User: A lone tyrosine sits among the many leucines and isoleucines of a site on the SCP2 domain-containing protein from Sulfurihydrogenibium. What does this target want from an 80-residue minibinder?

Target: MNQELHEIKSLIERINQEHISYLEGLNSKVLLEIHLKDGSSVFVEISKHGLKTVKPDLKKTIQNQVILSFKDLKKLIDNPSNILRFLTTGRVKVKGNIREIFEILENL

Starting binder: DDDDEDDLIILAALFIMAIFPIIQLREEKKSKNKKAKKKIKKYKESFKKLIKKLRKKTKKSSFSPRIRRILDRLEKLLNQ

Predicted starting complex, target first:
């Protein structure tokens, strides 16, 4: 198993085991597309039921998407103040419907 | 339009800020070692700086009252 993939699956497991209550207010799904250093990608579905890895074809059905490298995800976890710079420089990309994004945030 | 795109970027920042960094902060608070306490302090400082930047950036947004309410909730979670 790729080291970055192992780290992602470990993070998913911890969130599902210890932090799922933060997700209880979600009324829609978010797709997280994580680019690995080997050029492959991992797709994680975030919903009120937890996080799980999913197939790439869900890009066509889930409107709210966050796209970044795993390296940059770790930097944001370590230092959240980087997020505005990463968004304006294109290191993090967000796709979605503004109304649905507000509903997600308001229910957290 | 340009204003709508700025609002979308701000919403994306709030979304990312709410899901992963807040969850990670709570995991670090459960730790009892010295390294974790220092990391929690850095997290809180970084988070407060981000919230301050977002409040400034969103002041003129048509979504400003809703964004302010979300930022208030995120700041409350940080102090939990």
């Amino acid at each position: 198993m790729n080291q970055e993939l192992h780290e992602i699956k470990s993070l998913i497991e911890r969130i599902n085991q210890e932090h799922i209550s933060y997700l209880e207010g979600l009324n829609s799904k978010v797709l997280l597309e994580i680019h690995l250093k080997d050029g492959s990608s991992v797709f994680v579905e975030i919903s009120k039921h937890g996080l799980k890895t999913v197939k790439p074809d869900l890009k066509k059905t889930i409107q709210n998407q966050v796209i970044l490298s795993f390296k940059d995800l770790k930097k944001l976890i370590d230092n959240p103040s980087n997020i505005l710079r990463f968004l304006t420089t294109g290191r993090v990309k967000v796709k979605g419907n503004i109304r649905e994004i507000f509903e997600i945030l308001e229910n957290l | 339009d340009d204003d709508d795109e700025d609002d979308l970027i701000i919403l994306a920042a709030l979304f990312i800020m709410a899901i992963f960094p807040i969850i990670q902060l709570r995991e670090e608070k459960k730790s009892k070692n010295k390294k974790a306490k220092k990391k929690i302090k850095k997290y809180k400082e970084s988070f407060k700086k981000l919230i301050k930047k977002l409040r400034k950036k969103t002041k003129k947004s048509s979504f400003s009252p809703r964004i302010r309410r979300i930022l208030d909730r995120l700041e409350k979670l940080l102090n939990q």

Advisor: Every structure and outcome here comes from a prediction model, so real binding may differ. Each round is compared with the running best, initially the starting design. Mutated residues always belong to the binder, and the partners they touch to the target.

User: What happens with methionine in place of Lys39 and aspartate in place of Ser46, both in helix 2?

Advisor: The starting design has no reliable placement on the target, so its contacts are unknown. The predicted effect is negative. The variant cannot be placed either, which leaves the loss unexplained.

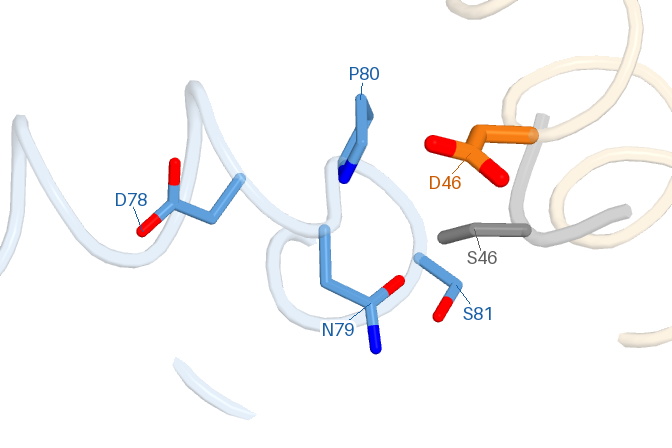
Aspartate in place of Ser46 near target Asp78, Asn79, Pro80 and Ser81, with the old side chain gray, the new one orange and target residues blue. Only one of the repeated predictions is pictured each time, with dashes for its possible hydrogen bonds; the text goes by what most predictions agree on, which may be fewer bonds.

User: And serine in place of Tyr43 with alanine in place of Leu54?

Advisor: Both shorten helix 2 side chains that have no known partners. The prediction is essentially unchanged, and neither is kept. Ser43 hydrogen-bonds to the backbone of target Ile77, while Ala54 finds no lasting contact.

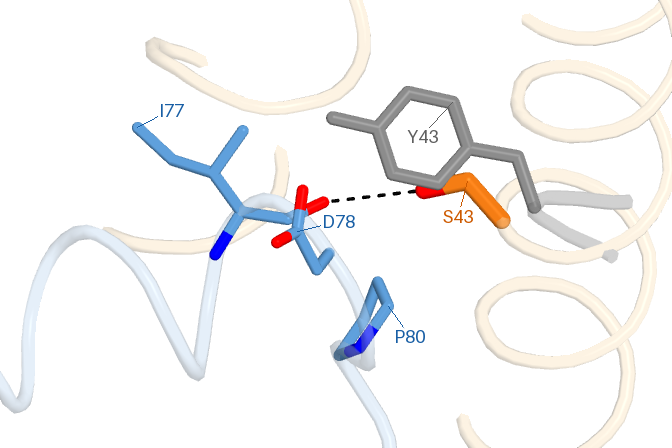
Serine in place of Tyr43, with target Ile77, Asp78 and Pro80.

User: What about methionine in place of Ile22 in helix 1, and valine in place of Phe63 in a loop?

Advisor: The calculation is indifferent. Both positions stay hydrophobic, the placement stays uncertain, and the starting design remains the running best.

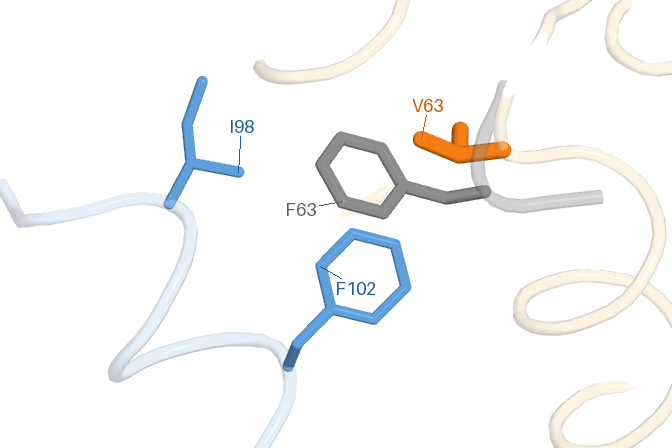
Valine in place of Phe63, with target Ile98 and Phe102.

User: Suppose helix 1 takes histidine in place of Phe20 and arginine in place of Pro21.

Advisor: That is expected to hurt. There is no dependable pose to inspect, though polar side chains may be a poor match for so greasy a site.

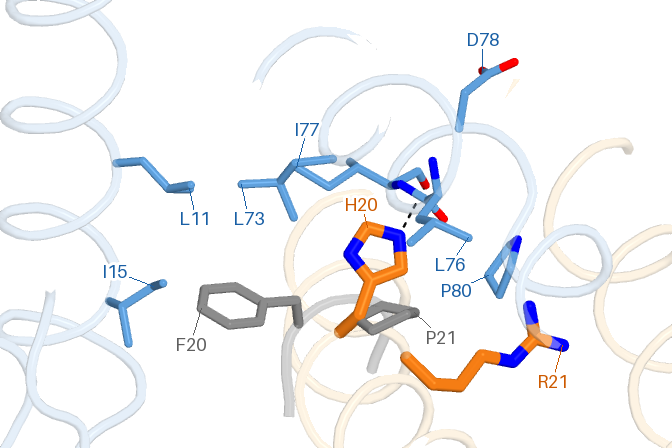
Histidine in place of Phe20 and arginine in place of Pro21, with target Ile15, Leu73, Ile77 and Pro80.

User: How does tyrosine in place of Arg26 fare with tryptophan in place of Lys57?

Advisor: Helices 1 and 2 each trade a positive charge for an aromatic group. The result is a poorer predicted binder, with no settled interface to show why.

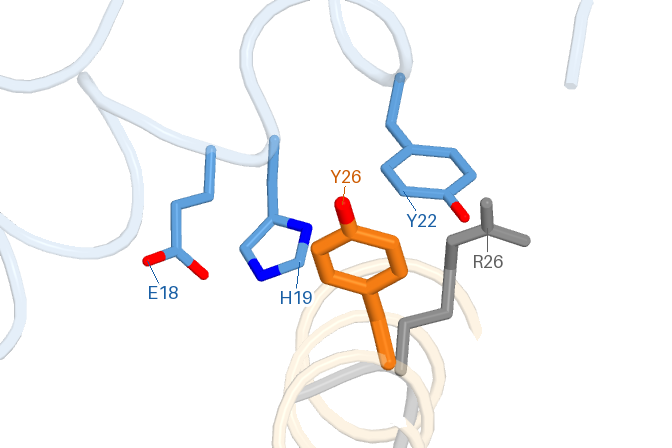
Tyrosine in place of Arg26, with target Glu18, His19 and Tyr22.

User: And histidine in place of Tyr43 in helix 2, with valine in place of Arg73 in helix 3?

Advisor: The calculation disfavors the pair. Again, the pose is too uncertain to supply a reason.

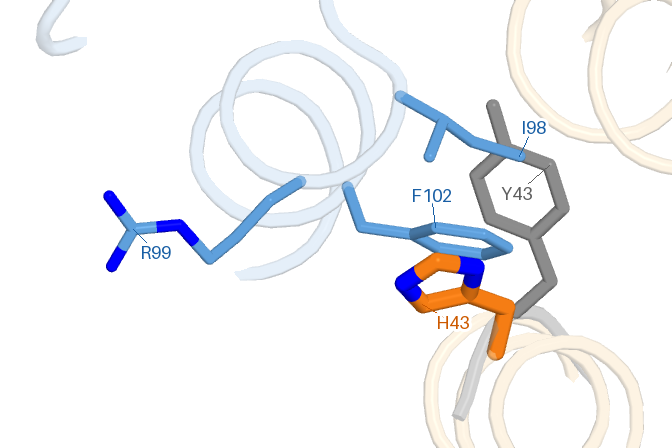
Histidine in place of Tyr43, with the old binder laid onto the new pose and target Ile98, Arg99 and Phe102 drawn.

User: What comes of serine in place of Ala18 and asparagine in place of Ser46?

Advisor: These lie in helices 1 and 2, with no established partners. The predicted effect is strongly positive, making this the running best. The binder now has a defined pose: Ser18 forms a backbone hydrogen bond with target Tyr22, the lone tyrosine, while Asn46 rests against target Asn79 and hydrogen-bonds to it. Such directional bonds may fix the orientation of an otherwise slippery hydrophobic face, though neither mutation can be credited alone.

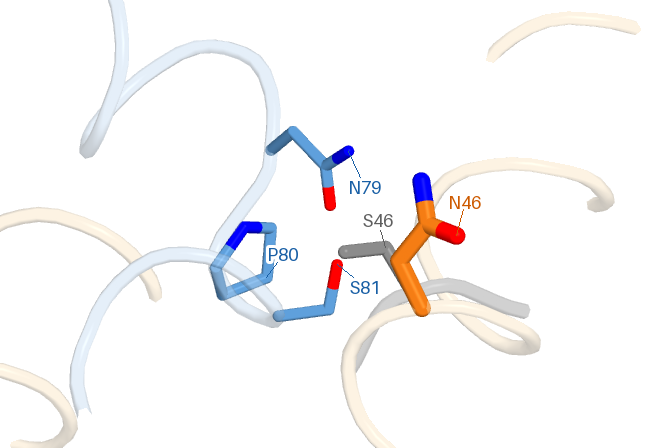
Asparagine in place of Ser46, with target Asn79, Pro80 and Ser81.

User: From there, what about leucine in place of Phe20 and histidine in place of Lys30?

Advisor: In helix 1, Phe20 nestles among target Ile15, Leu32, Ile46, Leu73 and Ile77, and Lys30 hydrogen-bonds to the backbone of Glu18. This round is strongly disfavored. Leu20 reaches only Leu76 and Ile77, and His30 just grazes Glu18. Leucine probably underfills the pocket, while histidine may lack lysine's reach.

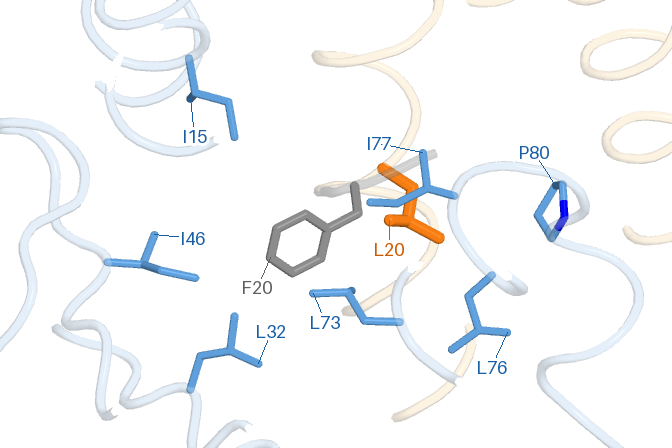
Leucine in place of Phe20, with target Ile15, Leu32, Ile46, Leu73, Leu76 and Ile77.

User: And leucine in place of Ile22 with arginine in place of Leu77?

Advisor: Binder Ile22 leans on target Tyr22, while binder Leu77, in helix 3, has no regular partner. The mutations are expected to hurt. Leu22 still meets the tyrosine, and Arg77 brushes it and Leu108, but the hydrogen bonds from Ser18 to Tyr22 and from Arg26 to target His19 disappear. Altered packing around the ring may disturb them.

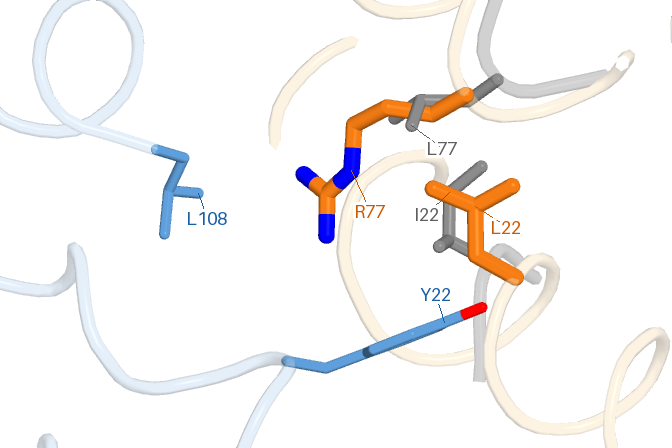
Leucine in place of Ile22 and arginine in place of Leu77, with target Tyr22 and Leu108.

User: What if helix 1 carries tryptophan in place of Leu14 and tyrosine in place of Met17?

Advisor: Leu14 sits against target Leu105, and Met17 against Ile83. The variant is a far poorer predicted binder. It loses its defined pose, perhaps because one or both rings are too bulky for the space.

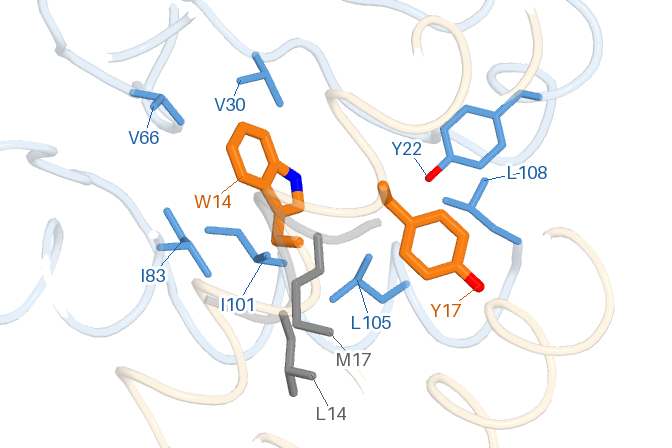
Tryptophan in place of Leu14 and tyrosine in place of Met17, with target residues including Ile83 and Leu105.

User: How about asparagine in place of Glu27 and leucine in place of Lys30?

Advisor: Glu27, in helix 1, touches target His19 and forms a salt bridge with Arg14, but lies near the like-charged Glu18, whose backbone Lys30 bonds to. The predicted effect is large and negative. Asn27 hydrogen-bonds to Arg14, while Leu30 hardly reaches Glu18. Both rounds replacing Lys30 fare badly, suggesting that its long, charged side chain matters, though neither isolates it.

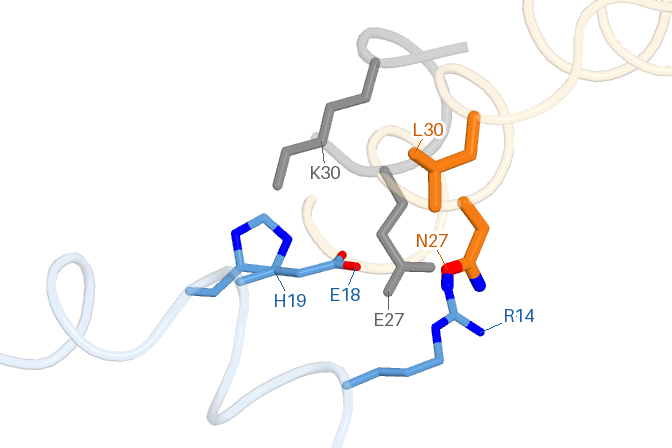
Asparagine in place of Glu27 and leucine in place of Lys30, with target Arg14, Glu18 and His19.

User: And tyrosine in place of Phe15 with isoleucine in place of Leu54?

Advisor: Phe15, in helix 1, contacts target Val30, Val66 and Ile104, and Leu54 covers Leu84. The calculation heavily disfavors this pair. Tyr15 loses Val66, and Ile54 only skims Leu84. A hydroxyl may be costly in these nonpolar surroundings, and isoleucine's branching may shorten its reach.

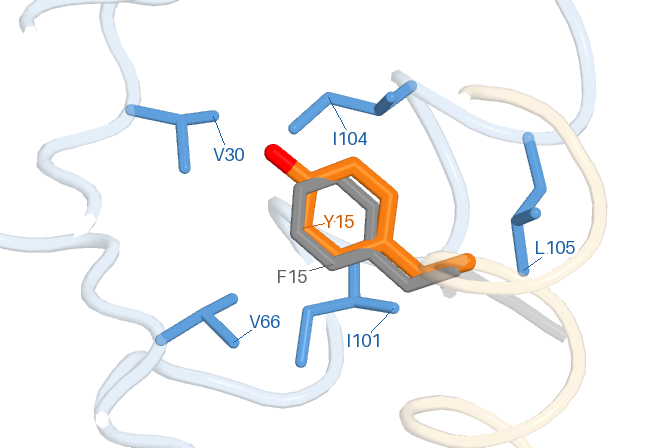
Tyrosine in place of Phe15, with target Val30, Val66 and Ile104.

User: What follows from arginine in place of Lys39 and histidine in place of Phe63?

Advisor: Lys39 has no consistent partner, and Phe63 lies on target Ile98 and Phe102. This is a better predicted binder and becomes the running best. Arg39 forms a salt bridge with Asp78, and His63 keeps only Phe102. The charge pair may contribute, as may shifts in helix 1, where Ile19 now meets target Leu108.

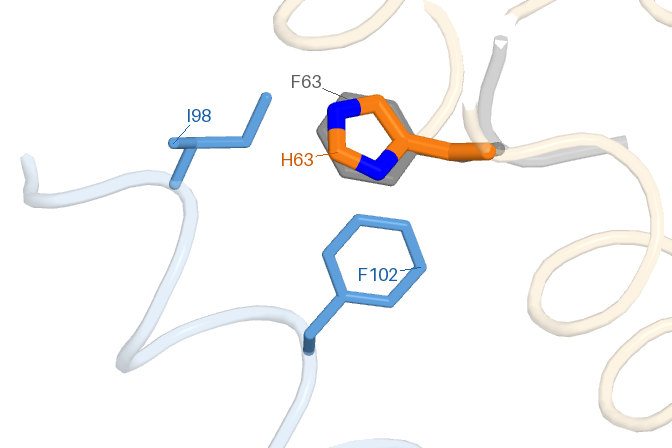
Histidine in place of Phe63, with target Ile98 and Phe102.

User: And leucine in place of Ile10 with alanine in place of Asn46?

Advisor: Ile10, in helix 1, grazes target Leu84, and Asn46 hydrogen-bonds to Asn79. Here the predicted effect is negative. Leu10 has no stable contact, and Ala46 touches Pro80 instead of Asn79. Losing the amide's hydrogen bond is a plausible cause.

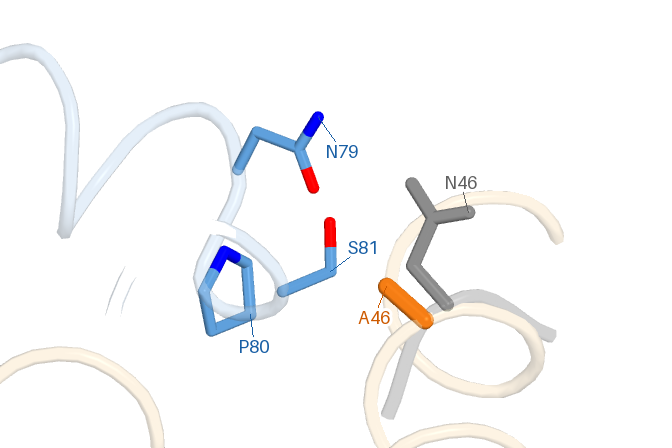
Alanine in place of Asn46, with target Asn79, Pro80 and Ser81.

User: What about glycine in place of Ala12 and glutamine in place of Glu27?

Advisor: Ala12, in helix 1, meets target Leu87 and Val94. Glu27 pairs with Arg14 and hydrogen-bonds to His19, still close to Glu18. The mutations are expected to help, and both join the running best. Gly12 scarcely touches those partners, and Gln27 simply rests on Arg14. Relieving repulsion from Glu18 may outweigh the lost bonds, or glycine may let the helix settle differently, since binder Leu11 gains target Ile101.

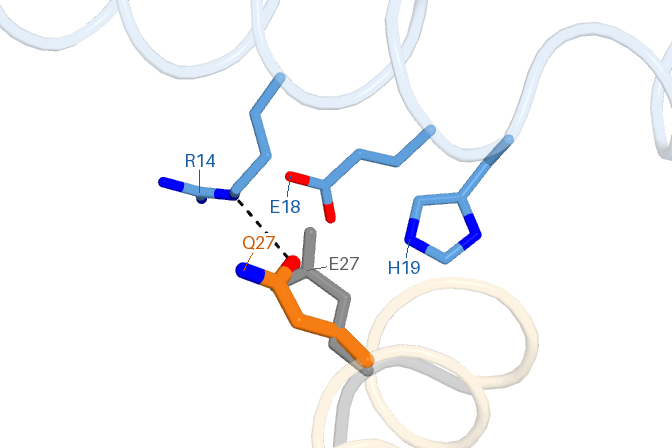
Glutamine in place of Glu27, with target Arg14, Glu18 and His19.

User: How do alanine in place of Ser31 and isoleucine in place of Tyr43 fare?

Advisor: Ser31, in a loop, has no firm contact. Tyr43 lies against target Ile77 and Pro80 and hydrogen-bonds to the Ile77 backbone. The pair is disfavored by the calculation. Ala31 remains unengaged, and Ile43 keeps only Pro80, so tyrosine's reach and hydroxyl are probably missed in this pose.

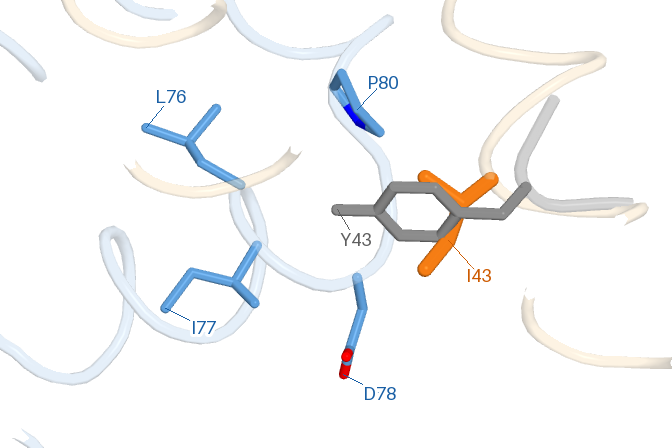
Isoleucine in place of Tyr43, with target Leu76, Ile77, Asp78 and Pro80.

User: And alanine in place of Gly12 with methionine in place of Phe47?

Advisor: Gly12 lightly brushes target Leu87 and Val94, and Phe47, in helix 2, covers Pro80. This is expected to hurt greatly. Ala12 regains its packing and Met47 still meets Pro80, but binder Ile19, Gln24 and Arg26 lose their contacts with target Leu108, Ile77 and His19, respectively. The restored methyl group may displace helix 1, or the missing ring may loosen the fit.

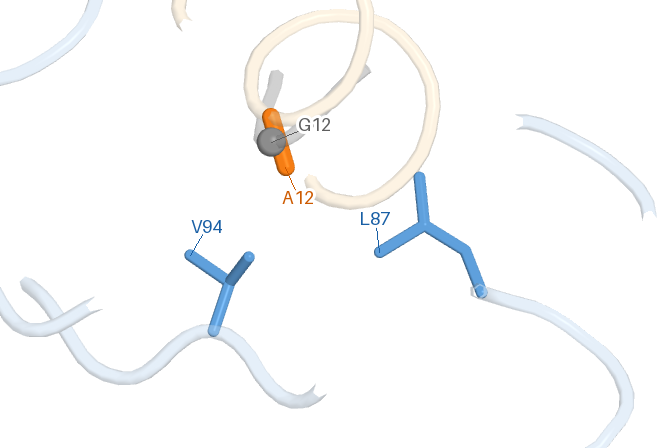
Alanine in place of Gly12, with target Leu87 and Val94.

User: Which design is best overall?

Advisor: The one carrying Gly12, Ser18, Gln27, Arg39, Asn46 and His63. It is a far better predicted binder than the start, with a confidently modelled interface.

Final binder: DDDDEDDLIILGALFIMSIFPIIQLRQEKKSKNKKAKKRIKKYKENFKKLIKKLRKKTKKSSHSPRIRRILDRLEKLLNQ

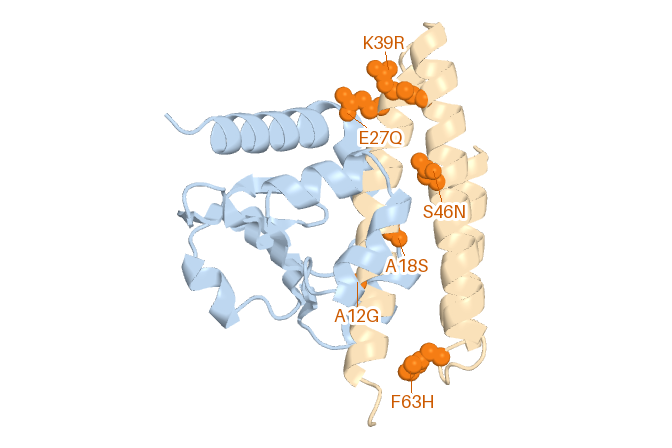
The whole final complex, with the target pale blue, the binder pale orange and side chains that differ from the start as orange spheres.

User: So what does this target want?

Advisor: The mutations come in pairs, so preferences at single positions are inferences. The predictions favor a hydrophobic helix 1, with Phe20 in the pocket around target Leu32 and Leu73, Phe15 against Val30, Val66 and Ile104, and nonaromatic Leu14 and Met17 on Leu105 and Ile83. In helix 2, the rings of Tyr43 and Phe47 cover target Pro80, and Leu54 meets Leu84. Binder His63, Arg66, Ile67 and Ile70 gather around target Phe102.

Around that core, they favor polar partners: Ser18 at target Tyr22, Asn46 at Asn79, Arg26 at His19, neutral Gln27 by Arg14, and Lys30 in a salt bridge with Glu18. Arg39 is less certain, as its salt bridge does not feature in the final interface.

The predictions argue against shrinking Phe20, adding a hydroxyl to Phe15, adding bulk at binder positions 12, 14 and 17, or removing the hydrogen-bonding groups of Lys30, Tyr43 and Asn46.